# A minibinder at the strand edge of a DUF3081 protein

The target is a DUF3081 domain-containing protein from Gammaproteobacteria: MIDVVNIKTALNAFHVIREKGEKTSTGYVYKGITADTDFDGYTIYLKADYVTLTIYFHNKFDVDYANMKELTMFLEKLLSITKS

The starting design is a 94-residue minibinder: QRLANFRADIELPPRDALRVARRVSEFARSRGAAIRQRLSGSADDDGDGDAIVTARFRLVMSALDLHTLELDLEDDILAGLDASFDIRRERAAR

Computed backbone of the complex, before any changes:
Amino acid sequence: MIDVVNIKTALNAFHVIREKGEKTSTGYVYKGITADTDFDGYTIYLKADYVTLTIYFHNKFDVDYANMKELTMFLEKLLSITKS
Amino acid sequence: QRLANFRADIELPPRDALRVARRVSEFARSRGAAIRQRLSGSADDDGDGDAIVTARFRLVMSALDLHTLELDLEDDILAGLDASFDIRRERAAR
């Protein structure tokens, strides 16, 4: 069971999505997760339909989510992606 | 009962933050209350400090329901933690 928001897992997933994903106008998309950055590259976004994880410098993050089911599924997907 | 918009923030260790988020979400669902949620945190990568997560809840519920939720959590999950909610009433219609 997922019991924390794991930033190392999220960063690893980000790299996999950029490596294996399809480039679009909004970033790279892989297995339903969009990986994007802001203009200067300091802010990293990982987005699904109902969850946005934002990662800042110094390992700070925000996650906005519609409900706990969506958050849990999102975090499980990120972990799954890191194992691909 | 009259509904209001509340913001309730609490700083917790990462595992406790998810536990509280689950309990707040369940309480809101059981009362039919609208809820929006955000977790914000930082990982401590120097190895000797604890990561802290701020859980923010925006809730549309009565003050009585909010006080009930707060007391239930303080008697249960938050017992033994040095943590408490910072609660503010917000204006409607944003």

The site combines the target's K60–Y65 strand, its N-terminal loop and nearby helical residues such as M68. The binder's second strand pairs with that strand, forming backbone hydrogen bonds from binder L39 and G41 to target V63 and F61, while binder A43 bonds to target N59. The binder's first helix lies against the target's N-terminal loop.

Every structure and binding effect described here is computed, not measured. Substitutions are always in the binder, and each mutant is compared with the template, the best design up to that point.

## 1. D65→N + D86→E

D65→N + D86→E yields a binder predicted to grip the target far less firmly than the template. Neither D65, in the second helix, nor D86, in the fourth strand, has a steady target contact, yet the mutant cannot be placed with confidence. The contacts offer no explanation.

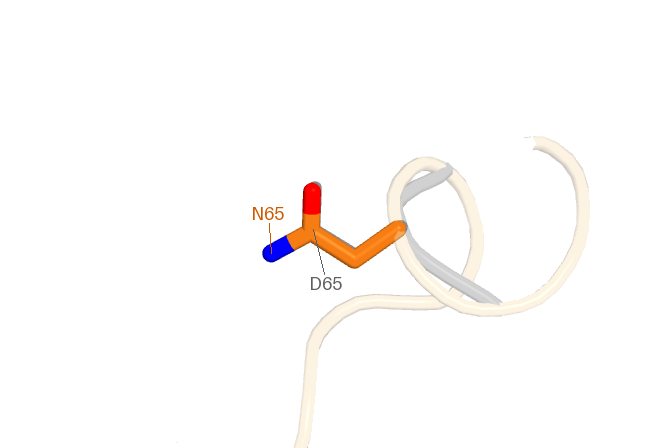
D65→N overlaid on the template, with no target residue near enough to draw; close-ups show old side chains in gray, new ones in orange and target residues in blue. These views use one predicted model apiece and draw its polar contacts as dashes; the discussion ignores those that don't recur across predictions.

## 2. L18→P + A21→L

The predicted result of L18→P + A21→L is that binding deteriorates. In the template's first helix, L18 rests on target D3 and V4, and A21 grazes target Y65 and M68. The mutant has no reliable binding pose. Proline may disrupt the helix, or leucine may crowd the space around position 21.

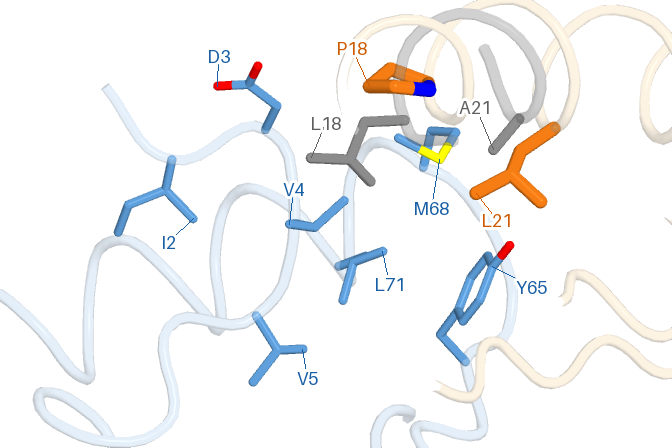
L18→P + A21→L beside target I2–V5, Y65, M68 and L71.

## 3. T54→V + I77→L

Computed affinity after T54→V + I77→L stands below that of the template. Neither position, in the third strand and second helix respectively, steadily touches the target. These conservative substitutions nonetheless leave the complex uncertain, for reasons the contacts do not reveal.

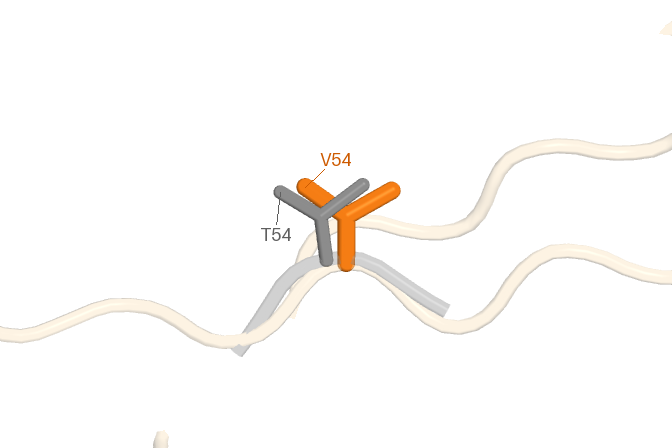
T54→V, with no target residue near enough to draw.

## 4. S40→Y + G41→Y

With S40→Y + G41→Y, binding is expected to decrease sharply. In the template, S40 hydrogen-bonds to target D62 and G41 pairs with the backbone of target F61. No dependable pose emerges for the mutant, perhaps because two large rings are hard to fit where the strands meet.

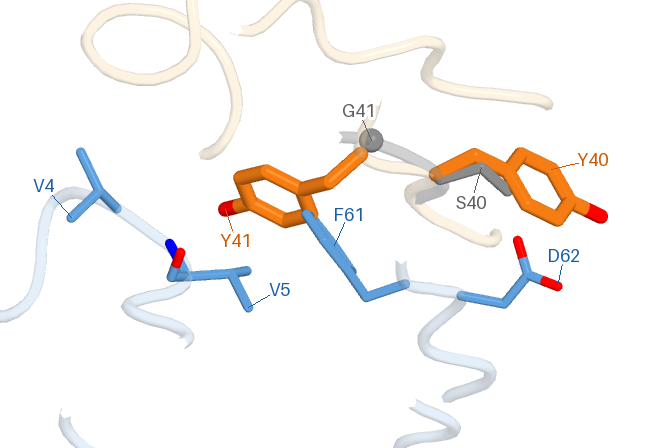
S40→Y + G41→Y overlaid on the template, near target V4, V5, F61 and D62.

## 5. R29→E + Q37→G

R29→E + Q37→G yields a binder predicted to hold the target more firmly. Q37 lies against target Y65 and hydrogen-bonds to it; G37 instead bonds to it backbone to backbone, extending the strand pairing. Removing the side chain may let the strands draw closer, although a contribution from helical position 29, which has no steady target contact before or after, cannot be excluded.

The salt bridge to target D64 passes from binder R38 to R36, and binder V53 meets target F61. Binder P14 and L39 lose their packing on target V4 and Y65, respectively. This mutant becomes the template.

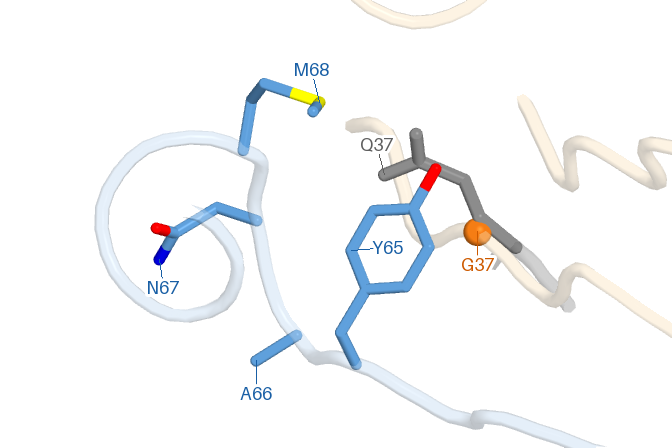
Q37→G beside target Y65, A66, N67 and M68.

## 6. S42→E + A43→M + I52→P

For S42→E + A43→M + I52→P, the prediction is that binding improves. At the end of the pairing strand, S42 only brushes the target, whereas E42 lies against target K60, whose positive charge plausibly suits it. M43 retains alanine's contact with target I7 and backbone bond to target N59, but not its packing on target F61. Position 52 makes no steady contact in either form. No single substitution can be credited, and all three are carried forward.

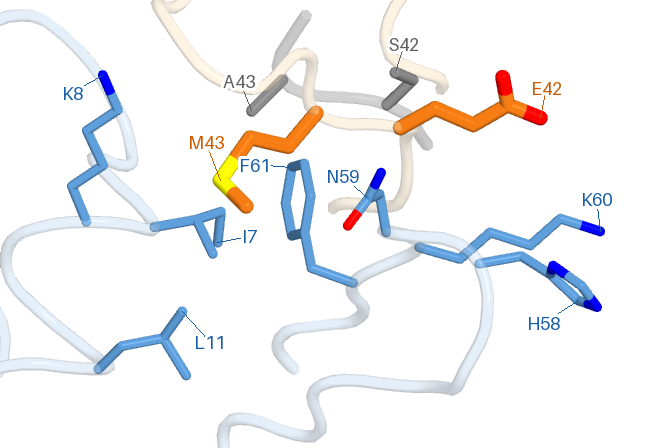
S42→E + A43→M near target I7, K8, L11 and H58–F61.

## 7. R22→K + S40→T

Predicted affinity after R22→K + S40→T falls below the template's. K22 still leans on target M68 but lacks arginine's hydrogen bond to the backbone of target I2. T40 contacts target D62 just as serine does. The missing bond is the likelier cause: lysine preserves the charge but not the reach and geometry of the guanidinium group.

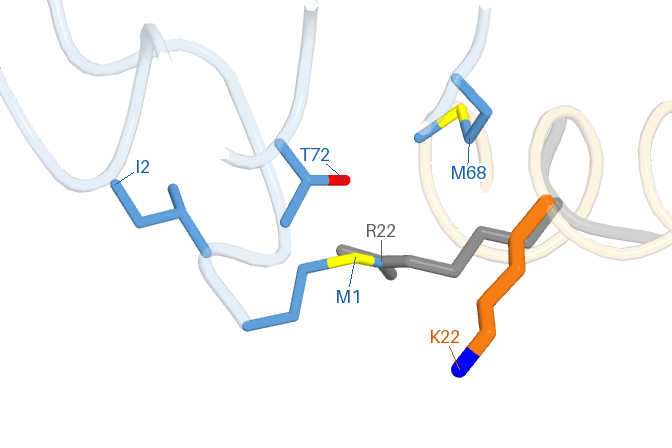
R22→K beside target M1, I2, M68 and T72.

## 8. S25→G + G37→F + S40→I

With S25→G + G37→F + S40→I, binding is expected to drop steeply. The template's S25 skims target M68, G37 pairs with target Y65, and S40 rests on target D62. The mutant cannot be positioned reliably. Glycine may loosen the helix, while the two bulky replacements may hinder strand pairing.

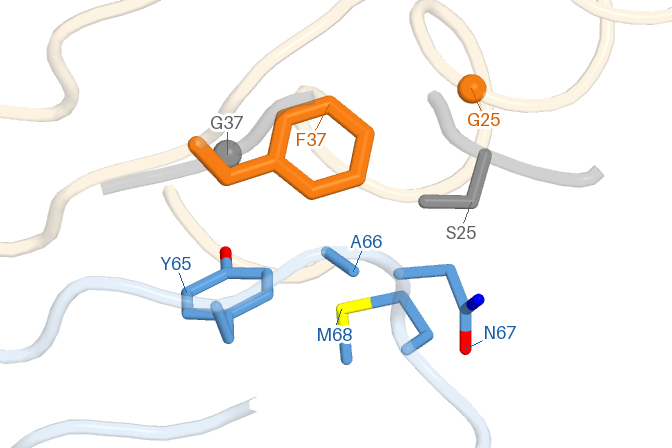
S25→G + G37→F near target Y65–M68.

## 9. G37→L + D46→E

G37→L + D46→E yields a binder whose modelled grip is much weaker, with no trustworthy pose. Loop residue D46 has no steady target contact to lose, so suspicion falls on leucine crowding the backbone bond between binder position 37 and target Y65.

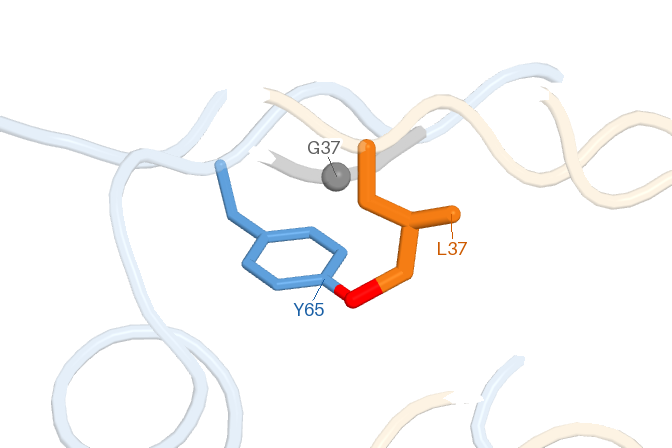
G37→L beside target Y65.

## 10. P14→R + R22→P

The forecast for P14→R + R22→P is that binding deteriorates severely. P14 hardly reaches target V4, whereas R14 forms a salt bridge with target D3 and both packs against and hydrogen-bonds to target V5. Binder M43 also gains packing on target N59. P22, however, keeps only the contact with target M68 and loses the bond to target I2. That loss, together with a proline in mid-helix, probably outweighs the gains.

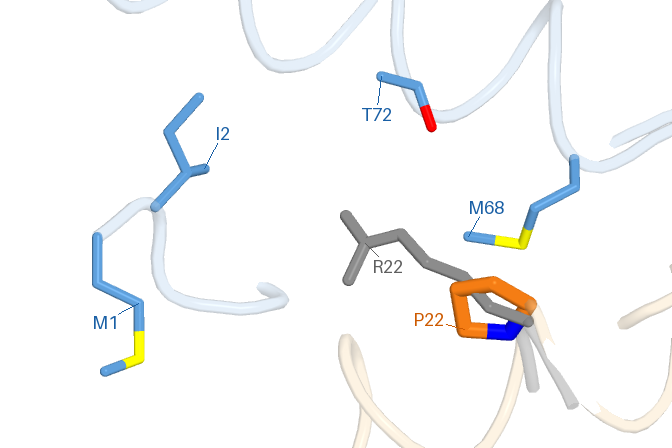
R22→P beside target M1, I2, M68 and T72.

## 11. L18→G + G37→P + E42→S

Computed affinity after L18→G + G37→P + E42→S stands far below the template's, and the pose is uncertain. Each substitution could contribute. Glycine removes a side chain that touches target I2, D3, V4 and L75; proline lacks the amide hydrogen used in strand pairing, here with target Y65; and serine shortens the residue lying against target K60.

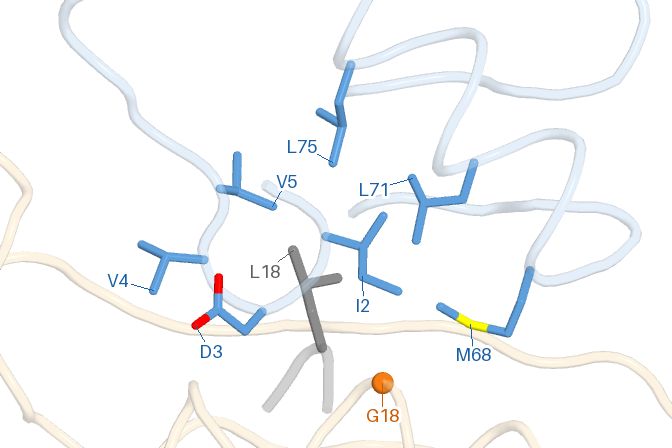
L18→G among target I2–V5, M68, L71 and L75.

## 12. L39→I + D44→S

With L39→I + D44→S, binding is expected to increase. The template's L39 packs only against target V63, whereas I39 spans target F61, V63 and Y65 and keeps the backbone bond. Isoleucine favors strands and appears to fit this hydrophobic row well. Loop residue S44 makes only a glancing new contact with target K8, and binder R38 regains its salt bridge to target D64. The pair enters the template.

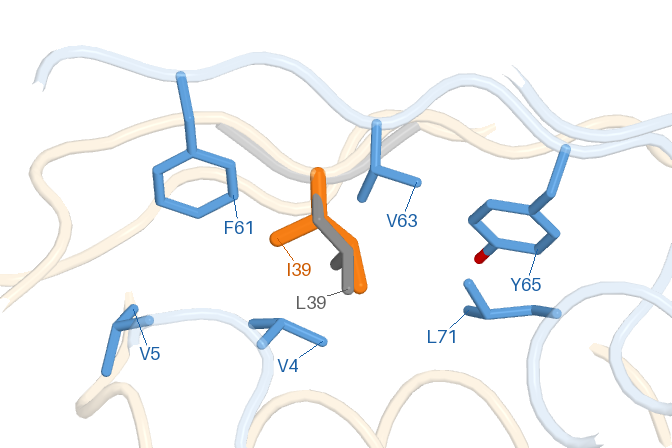
L39→I among target V4, V5, F61, V63, Y65 and L71.

## 13. S25→Q + R36→D + I39→V

S25→Q + R36→D + I39→V yields a binder predicted to grip far less firmly. Q25 adds packing on target N67 and M68. V39, one carbon shorter than isoleucine, keeps its backbone bond but packs only on target F61, and binder L18 loses target V4. D36, like R36, just skims target Y65 and A66, but puts a negative charge near target D64. Thinner packing and charge repulsion may both be involved.

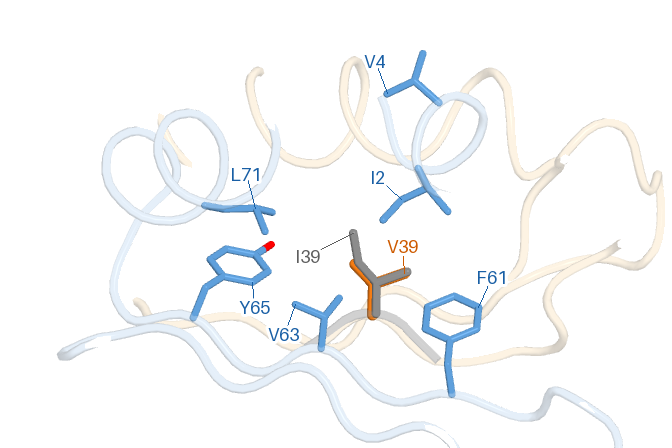
I39→V among target I2, V4, F61, V63, Y65 and L71.

## 14. P14→A + S44→D

The prediction for P14→A + S44→D is that binding improves. Position 14 trades a marginal contact with target D3 for one with target V4, and the restored D44 no longer brushes target K8. Elsewhere, binder L18 gains target V5, and R36 takes over the target D64 salt bridge from R38. Alanine may let the helix settle differently, though the local contacts explain little. This mutant is the new template.

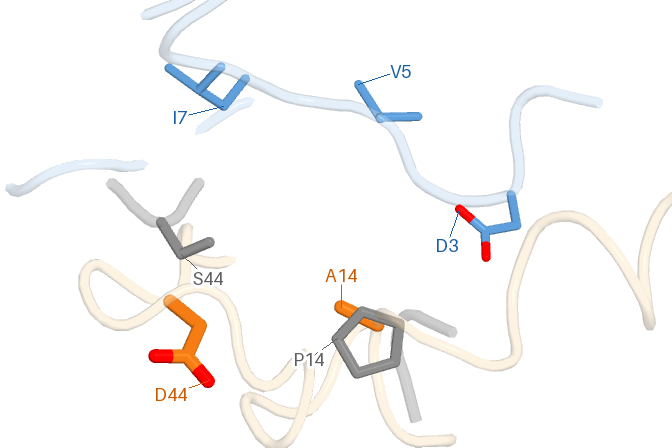
P14→A + S44→D near target D3, V5 and I7.

## 15. I35→R + I39→A

Modelled affinity after I35→R + I39→A lies well below the template's, with no convincing pose. I35 makes only slight contact with target A66, whereas I39 covers target F61, V63 and Y65. Alanine is probably too small for that surface, although arginine may also disturb the strand.

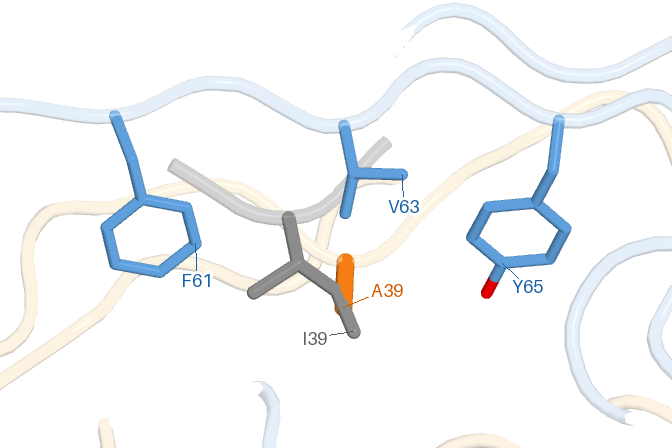
I39→A overlaid on the template, beside target F61, V63 and Y65.

## 16. G37→I + D45→Y

With G37→I + D45→Y, binding is expected to decrease greatly. I37 keeps the backbone bond and adds packing on target Y65 and A66. In the loop, Y45 exchanges aspartate's hydrogen bond to target N59 for contacts with target I7 and K8. Binder R36, R38 and M43 also gain contacts.

The helix, however, loses ground: binder L18 leaves target V5, A21 leaves target M68, and R22 loses its bond to target I2. Bulk at position 37 may be levering it away.

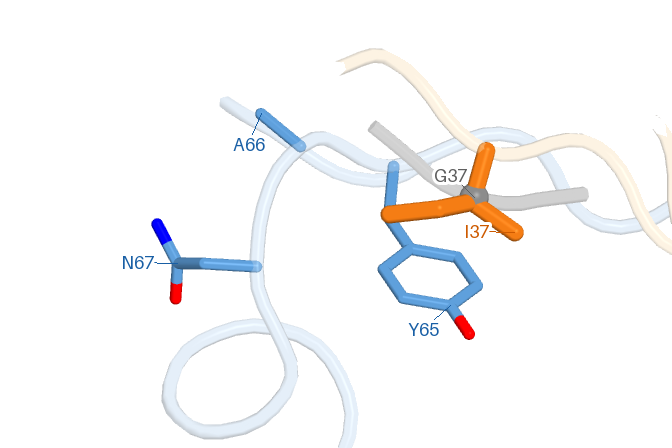
G37→I beside target Y65, A66 and N67.

## 17. G37→V + R38→N

G37→V + R38→N yields a binder with a much weaker predicted grip. V37 keeps the backbone bond and packs on target Y65, while N38 replaces a salt bridge to target D62 with a hydrogen bond to target D64. Binder M43 gains target V5 and F61, but L18 loses target I2 and V5, and A21 loses target M68. The similar helix losses in mutant 16 point to position 37, though the missing salt bridge may also matter.

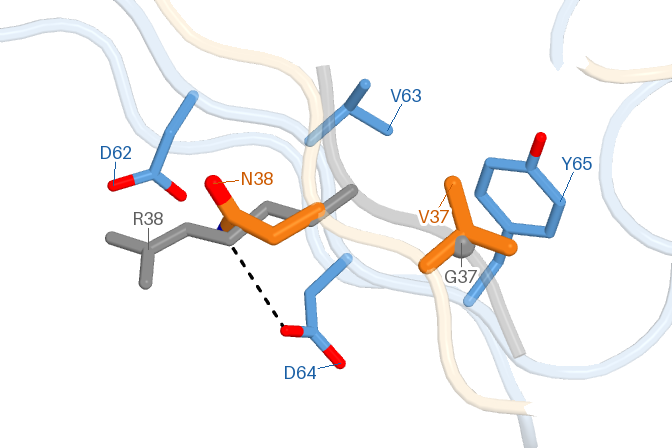
G37→V + R38→N beside target D62–Y65.

## The final design

The best design is mutant 14: QRLANFRADIELPARDALRVARRVSEFAESRGAAIRGRISGEMDDDGDGDAPVTARFRLVMSALDLHTLELDLEDDILAGLDASFDIRRERAAR

It differs from the start by P14→A + R29→E + Q37→G + L39→I + S42→E + A43→M + I52→P. Its interface is modelled with confidence, and its predicted binding is far stronger than the starting design's.

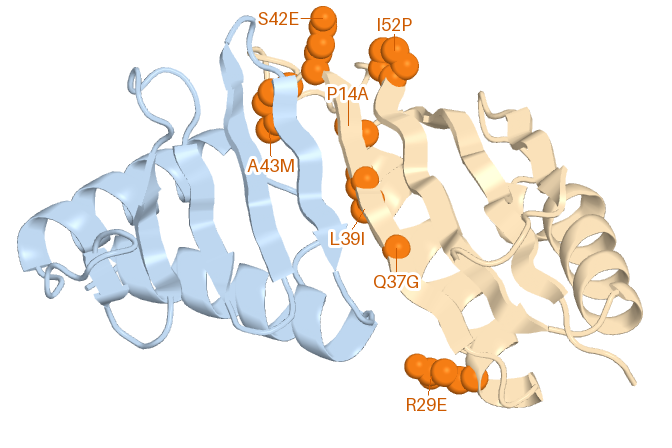
The final complex, with the target in pale blue, the binder in pale orange and side chains that differ from the start as orange spheres.

## What the target wants

The predictions favor a binder strand that pairs through positions 37, 39, 41 and 43 with the backbone of target Y65, V63, F61 and N59. Glycine is preferred at 37 and isoleucine at 39, with small residues retained at 40 and 41. Charges complement the strand's other face: binder R36 and R38 meet target D64 and D62, and binder E42 lies against target K60. In the loop, binder M43 covers target I7 and D45 hydrogen-bonds to target N59.

The predictions also favor a helix held close to the target, with leucine at 18 on target I2–V5, small residues at 21 and 25 against target M68, and arginine at 22 bonding to target I2.

Because substitutions come in groups, individual effects remain inferences. The changes to avoid appear to be bulk or proline at 37, larger residues at 40 and 41, smaller ones at 39, loss of the arginines at 22, 36 and 38, and helix-breaking residues at 18 or 22. Added local contacts do not raise predicted affinity in the mutants where the helix loses its own.